User: The target is a GCN5-related N-acetyltransferase from Marinomonas.

Target sequence: MSLSYGGEIRLAVLDDAPAILDIFQHCDLFASTGHRQDHIGLIDVMDWLESVTDNHPMLVLEEQGKVIAWCSVEPFYGLPAFDSACEVSVYVSPNWQGKGVGTQLFQYLETNQIEFGFTHLVAYIYASNLESQGFFKRQGFDQWGLLPNIAQNEQIKEDVFILGREF

Starting minibinder: HRYGGKFTLEDIEQIVEDVLDLYEGRLEGLRNAAARRAYISAFLVPYAIQLAEQGATEAEIREELKEVVEWFLERKERAQ

Folding the sequences together gives this model.
Amino acid sequence: MSLSYGGEIRLAVLDDAPAILDIFQHCDLFASTGHRQDHIGLIDVMDWLESVTDNHPMLVLEEQGKVIAWCSVEPFYGLPAFDSACEVSVYVSPNWQGKGVGTQLFQYLETNQIEFGFTHLVAYIYASNLESQGFFKRQGFDQWGLLPNIAQNEQIKEDVFILGREF
Amino acid sequence: HRYGGKFTLEDIEQIVEDVLDLYEGRLEGLRNAAARRAYISAFLVPYAIQLAEQGATEAEIREELKEVVEWFLERKERAQ
Repeated sequence: MSLSYGGEIRLAVLDDAPAILDIFQHCDLFASTGHRQDHIGLIDVMDWLESVTDNHPMLVLEEQGKVIAWCSVEPFYGLPAFDSACEVSVYVSPNWQGKGVGTQLFQYLETNQIEFGFTHLVAYIYASNLESQGFFKRQGFDQWGLLPNIAQNEQIKEDVFILGREF
Repeated sequence: HRYGGKFTLEDIEQIVEDVLDLYEGRLEGLRNAAARRAYISAFLVPYAIQLAEQGATEAEIREELKEVVEWFLERKERAQ
């Protein structure tokens, strides 16, 4: 494939749920370990999509009609003092990683920052996920914290870095 | 063609139909019941194909599809 990338970014809709789940399952460290009943399933993604608001969107990036990446913007914490801070996640299908797709999604968030209403973004990144750490650092994120062994199942435990950016 | 080396499209469509039949009484109680069932069926087929390609057994596929049908039923018809 020699495609110059020019995909389309749009708000996610309920019909995107299977594609969003598939990308998540191929990217997340915990999606294939532990007990199956503990994994994120389609109904969880459908719940996420139902929770979307104007200030907390989910976006997909399509290439030739296929969803190849998605991102979400979620409330950071449940108190009014934190209303301008959001958690951000970016997932890119493995076959499309390293091709600027995640950067294009993030640039869409930057361009629309005022419309979405965030002043701070925070990403929770597994310590073993060096590619995501590098990605967010290239987007101007810095390490703001470390949560030791906070992500776990019966097979594995992971430290989580808190990466953040003030706009 | 066989998804995951096991299921033809006809097999997948039958699994979806079987699962929806388990909920026939509740589905018929929805506003615009025929259209709702058709939408849910169209939603389930691509997901069942995805599960099959990931190596799911028929029993696993059926269990996953039941959860999705329950999700639609629990949300009830939203007129919003």

Model: Every structure and binding outcome here is a prediction from modelled complexes, not a measurement.

User: Trp71→Asn in the binder would impair recognition of the target. True?

Model: True, predicted recognition is severely impaired. Trp71, on the binder's third helix, lies against target Leu14, Ile43, Met46 and Glu50 and hydrogen-bonds to target Asp47. The mutant has no reliably placed complex. Asparagine can form hydrogen bonds, but is probably too small and polar to cover this largely hydrophobic patch.

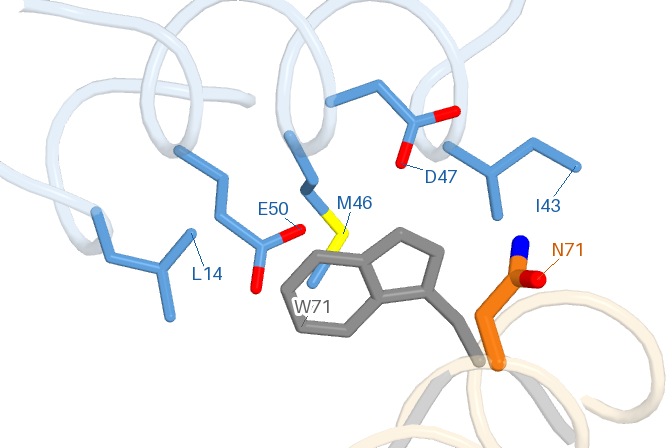
Trp71→Asn laid onto the earlier design's pose, with the old side chain gray, the new one orange, and target Leu14, Ile43, Met46, Asp47 and Glu50 blue. The close-ups each come from a single predicted structure, whose polar contacts are dashed; the text counts only contacts that most of the models share.

User: Does Tyr47→Leu leave binding intact?

Model: No, it impairs predicted binding. Tyr47, on the binder's second helix, rests on target Pro18 and Leu42. With leucine, the binder's placement becomes uncertain. Leucine is hydrophobic too, so the site may need the breadth and reach of an aromatic ring.

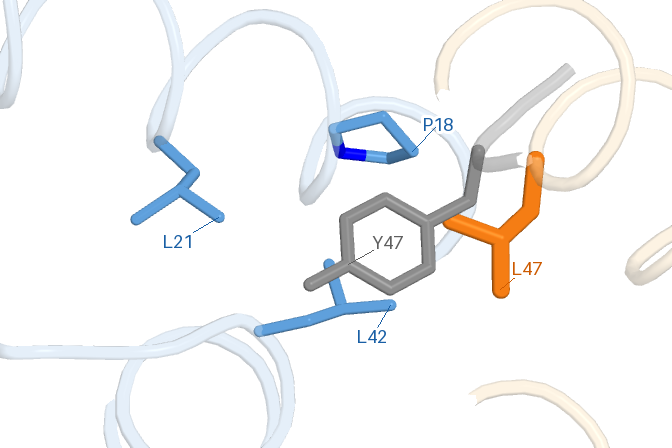
Tyr47→Leu beside target Pro18, Leu21 and Leu42.

User: Does Asp11→Glu weaken or strengthen the binder's grip?

Model: Neither, the modelled grip is essentially unchanged. Position 11 is on the binder's first helix, and neither side chain keeps up a contact with the target. The substitution preserves the charge and adds only a methylene group. It is not carried forward.

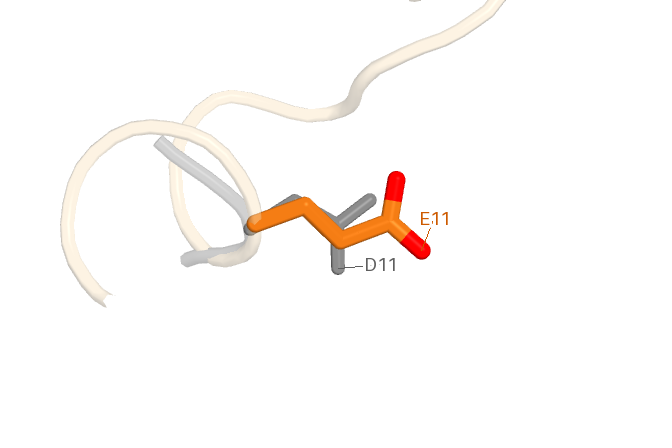
Asp11→Glu, with no target residue near enough to draw.

User: Glu67→Gln would impair recognition. Is that true?

Model: Not true; predicted recognition stays steady. At this spot on the binder's third helix, glutamate and glutamine both just graze target Ile43, so the negative charge seems to matter little. The starting design remains the running best.

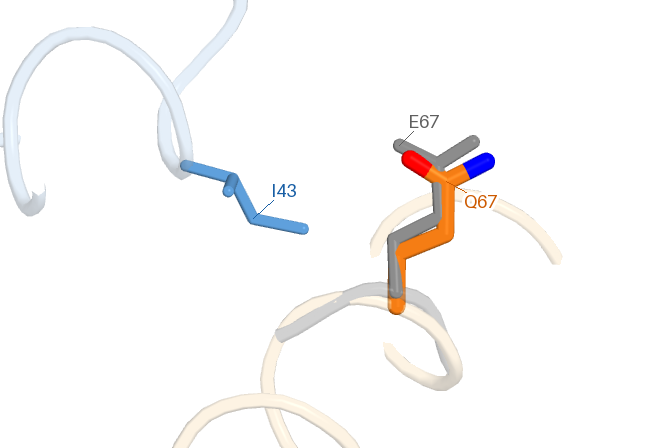
Glu67→Gln next to target Ile43.

User: Is binding preserved with Phe72→Tyr?

Model: No, computed binding is far worse. Phe72, on the binder's third helix, sits against target Leu14 and Met46, and the mutant has no dependable docking arrangement. Tyrosine adds only a hydroxyl, which may crowd these nonpolar neighbours or become buried without a hydrogen-bond partner.

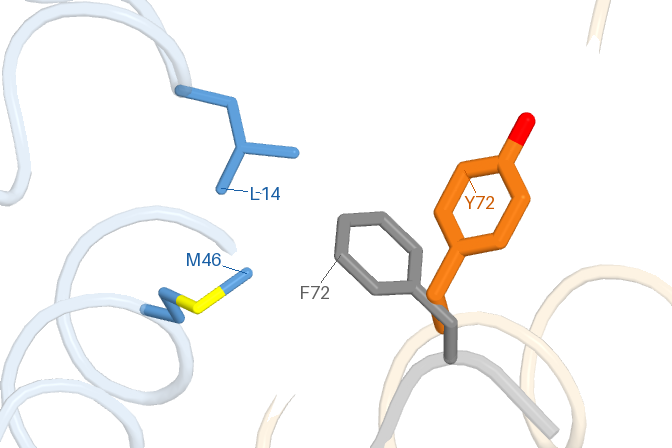
Phe72→Tyr with target Leu14 and Met46.

User: Does Phe72→Val loosen or tighten the grip?

Model: It loosens the predicted grip, though less than tyrosine does. Again the complex is too uncertain to assign new contacts. Valine is nonpolar but probably too short to fill the space against target Leu14 and Met46. Together, these mutants suggest a need for both bulk and an entirely nonpolar side chain.

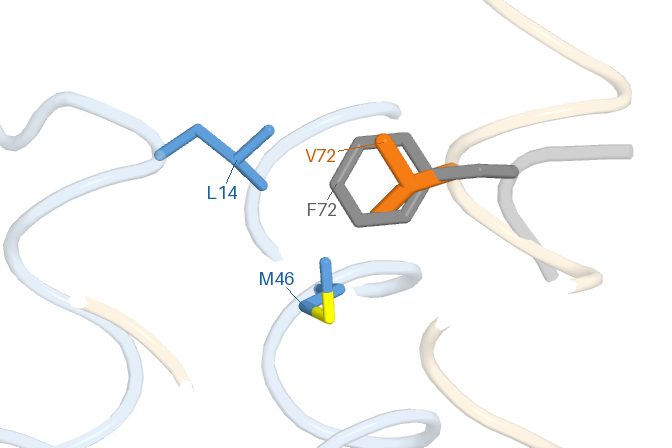
Phe72→Val with target Leu14 and Met46.

User: Phe43→Gln would impair recognition of the target. True?

Model: True, recognition is expected to suffer. From the binder's second helix, Phe43 presses against target Leu14, Asp15, Leu42 and Met46. Glutamine retains only Met46 of these and picks up target Pro18.

Nearby, binder Tyr39 now leans on target Asp15 and binder Pro46 on target Pro18, while binder Gln50 loses its packing against that proline. These shifts apparently cannot make up for removing a ring from the hydrophobic patch.

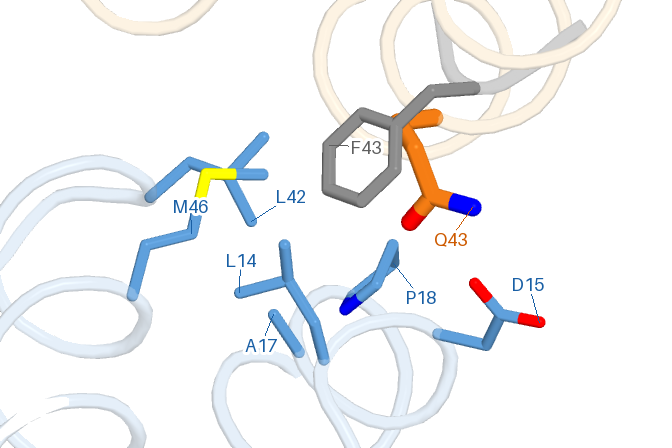
Phe43→Gln among target Leu14, Asp15, Ala17, Pro18, Leu42 and Met46.

User: Does Trp71→Val leave binding intact?

Model: No, predicted binding falls sharply, and no trustworthy bound arrangement emerges. Valine's side chain cannot hydrogen-bond to target Asp47 and probably cannot span target Leu14, Ile43, Met46 and Glu50 as tryptophan does. Hydrophobic character alone seems insufficient here.

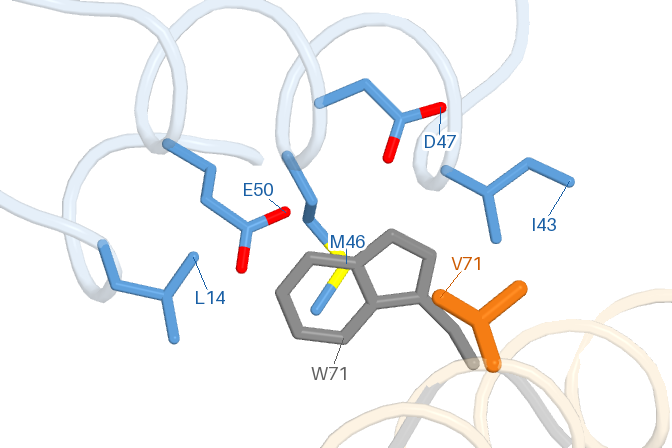
Trp71→Val laid onto the earlier design's pose, with target Leu14, Ile43, Met46, Asp47 and Glu50.

User: Would Trp71→Tyr weaken or strengthen the hold on the target?

Model: It weakens the modelled hold, though less than asparagine or valine does. Tyrosine keeps the packing against target Ile43 and Met46 and the hydrogen bond to Asp47, but loses Leu14 and Glu50. Binder Tyr39 gains packing against target Asp15, and binder Phe43 against target Pro18. Even so, the smaller ring appears to do only part of tryptophan's job.

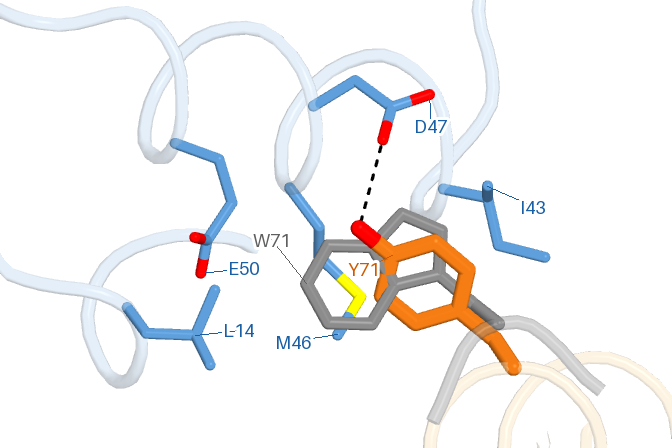
Trp71→Tyr facing target Leu14, Ile43, Met46, Asp47 and Glu50.

User: True or false: Glu60→Gln would impair recognition.

Model: False; computed recognition stays about level. Glu60, on the binder's third helix, has no lasting contact with the target, and glutamine only brushes target Arg36. That seems too marginal to matter, and the starting design is still the running best.

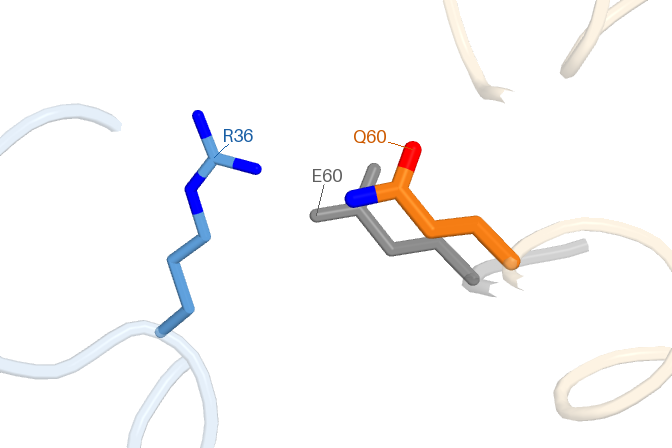
Glu60→Gln near target Arg36.

User: Does binding hold up with Tyr47→Asp?

Model: No, it is predicted to be greatly impaired. Tyrosine covers target Pro18 and Leu42, whereas the mutant cannot be placed with confidence. Aspartate is short and charged, a poor match for nonpolar surface, and the target's acidic residues may also repel it. That could explain why it fares worse than leucine.

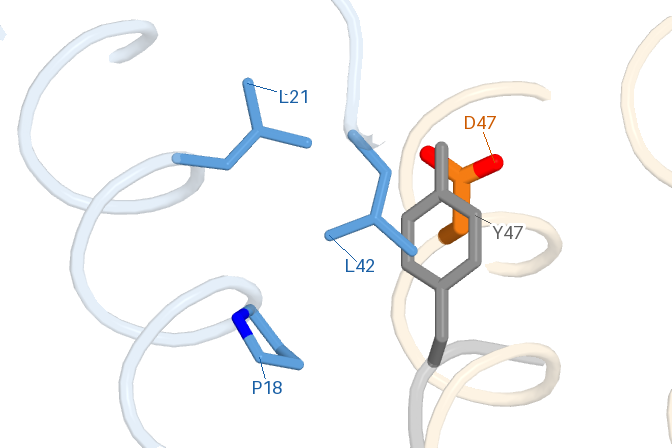
Tyr47→Asp beside target Pro18, Leu21 and Leu42.

User: Does Tyr39→Arg weaken or strengthen the grip?

Model: It strengthens the predicted grip. On the binder's second helix, Tyr39 hydrogen-bonds to target Asp15, and arginine replaces that bond with a salt bridge. Pairing a positive side chain with the carboxylate plausibly accounts for the gain. Elsewhere, binder Phe43 gains contact with target Pro18, and binder Val68 loses contact with target Leu42. This mutant becomes the running best.

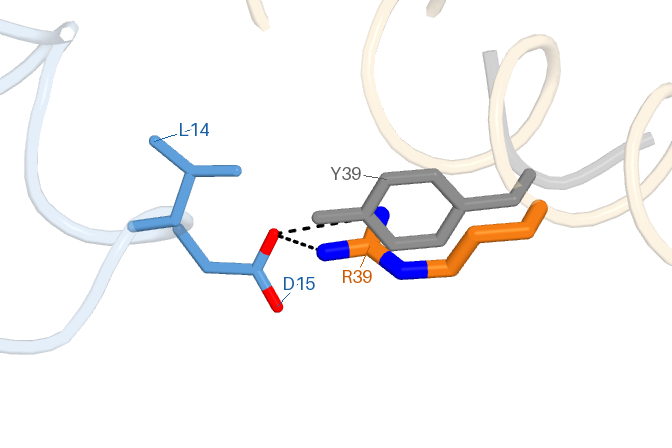
Tyr39→Arg with target Leu14 and Asp15.

User: Added to that design, Tyr47→Trp would impair recognition. True?

Model: Not true; recognition is predicted to improve. Tryptophan keeps tyrosine's contacts with target Pro18 and Leu42 and extends to Leu21. Its larger ring system probably buries more nonpolar surface, which fits the losses with the smaller leucine and aspartate. The running best now carries Tyr39→Arg + Tyr47→Trp.

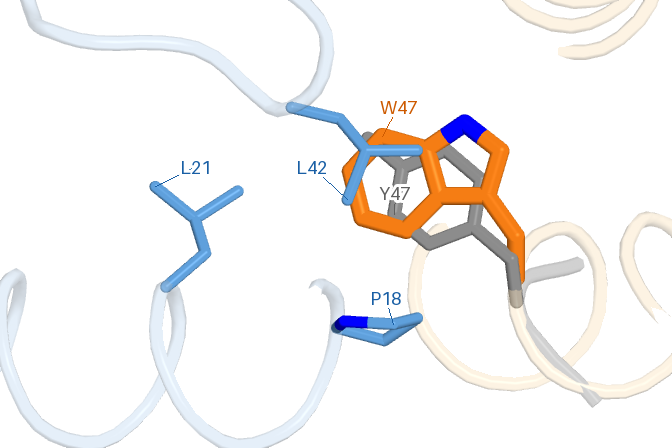
Tyr47→Trp beside target Pro18, Leu21 and Leu42.

User: Does Trp71→His leave the running best's binding intact?

Model: No, modelled binding is much poorer. Histidine still meets target Ile43 and Met46 but loses Leu14, Glu50 and the hydrogen bond to Asp47. Binder Glu67 also stops packing against target Ile43. Tyrosine keeps that hydrogen bond and costs less, albeit in the starting design, so both ring size and the bond probably matter. The binder keeps Trp71.

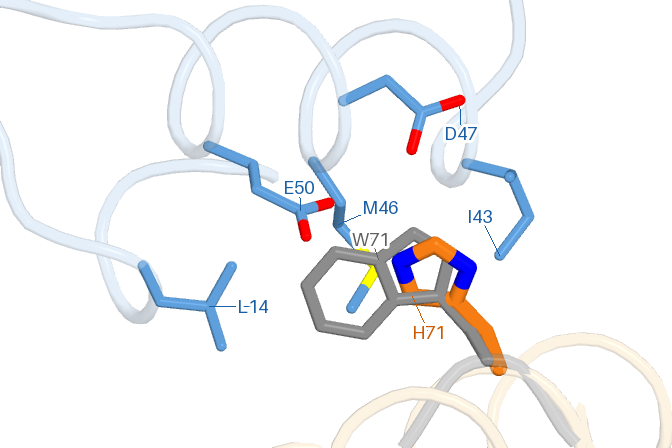
Trp71→His facing target Leu14, Ile43, Met46, Asp47 and Glu50.

User: Is the grip weaker or stronger with Arg36→Asn in the binder?

Model: Much stronger, according to the prediction. Position 36 lies on the binder's second helix, where neither arginine nor asparagine touches the target consistently, so the contacts do not explain the gain. The substitution joins the running best.

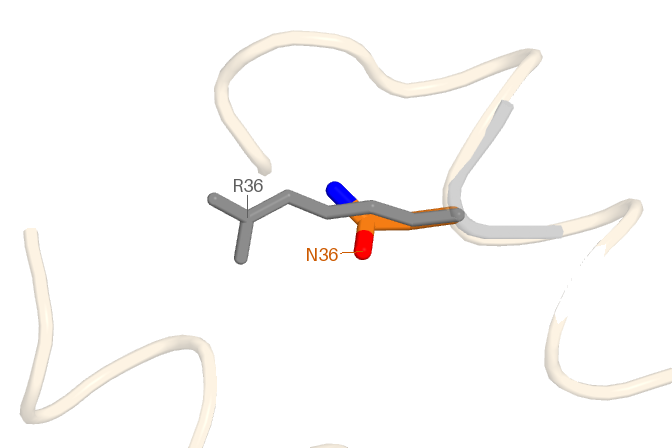
Arg36→Asn, with no target residue near enough to draw.

User: Which design is best overall?

Model: The one carrying Arg36→Asn + Tyr39→Arg + Tyr47→Trp, which is predicted to bind far better than the starting design.

Final sequence: HRYGGKFTLEDIEQIVEDVLDLYEGRLEGLRNAAANRARISAFLVPWAIQLAEQGATEAEIREELKEVVEWFLERKERAQ

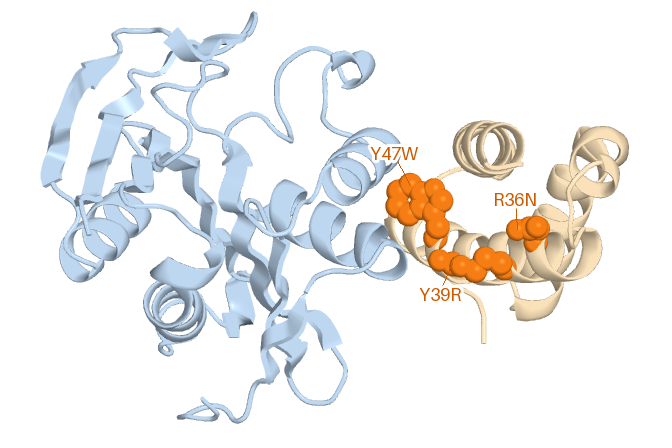
The whole final complex, with the target pale blue, the binder pale orange, and the side chains that differ from the start as orange spheres.

User: What does this target want from a binder?

Model: The predictions favor large aromatic side chains over the target's hydrophobic helical surface. On the binder's second helix, Phe43 covers target Leu14, Asp15, Leu42 and Met46, while Trp47 covers target Pro18, Leu21 and Leu42. On the third, Phe72 meets target Leu14 and Met46, and Trp71 combines broad packing with a hydrogen bond to target Asp47.

Around that core, they favor positive charges paired with the target's acids: binder Arg39 with target Asp15, and binder Arg75 with target Asp47 and Glu50. Binder Gln50 hydrogen-bonds to the backbone of target Pro18, and binder Val68 rests on target Met46, although no mutant tests positions 50, 68 or 75. Asparagine is strongly preferred to arginine at binder position 36, for reasons that remain unclear.

Conservative substitutions at binder positions 11, 60 and 67 make little predicted difference. The changes to avoid are shrinking or removing the rings at binder positions 43, 47, 71 and 72, placing a polar or charged group against the nonpolar patch, and even adding a hydroxyl to Phe72.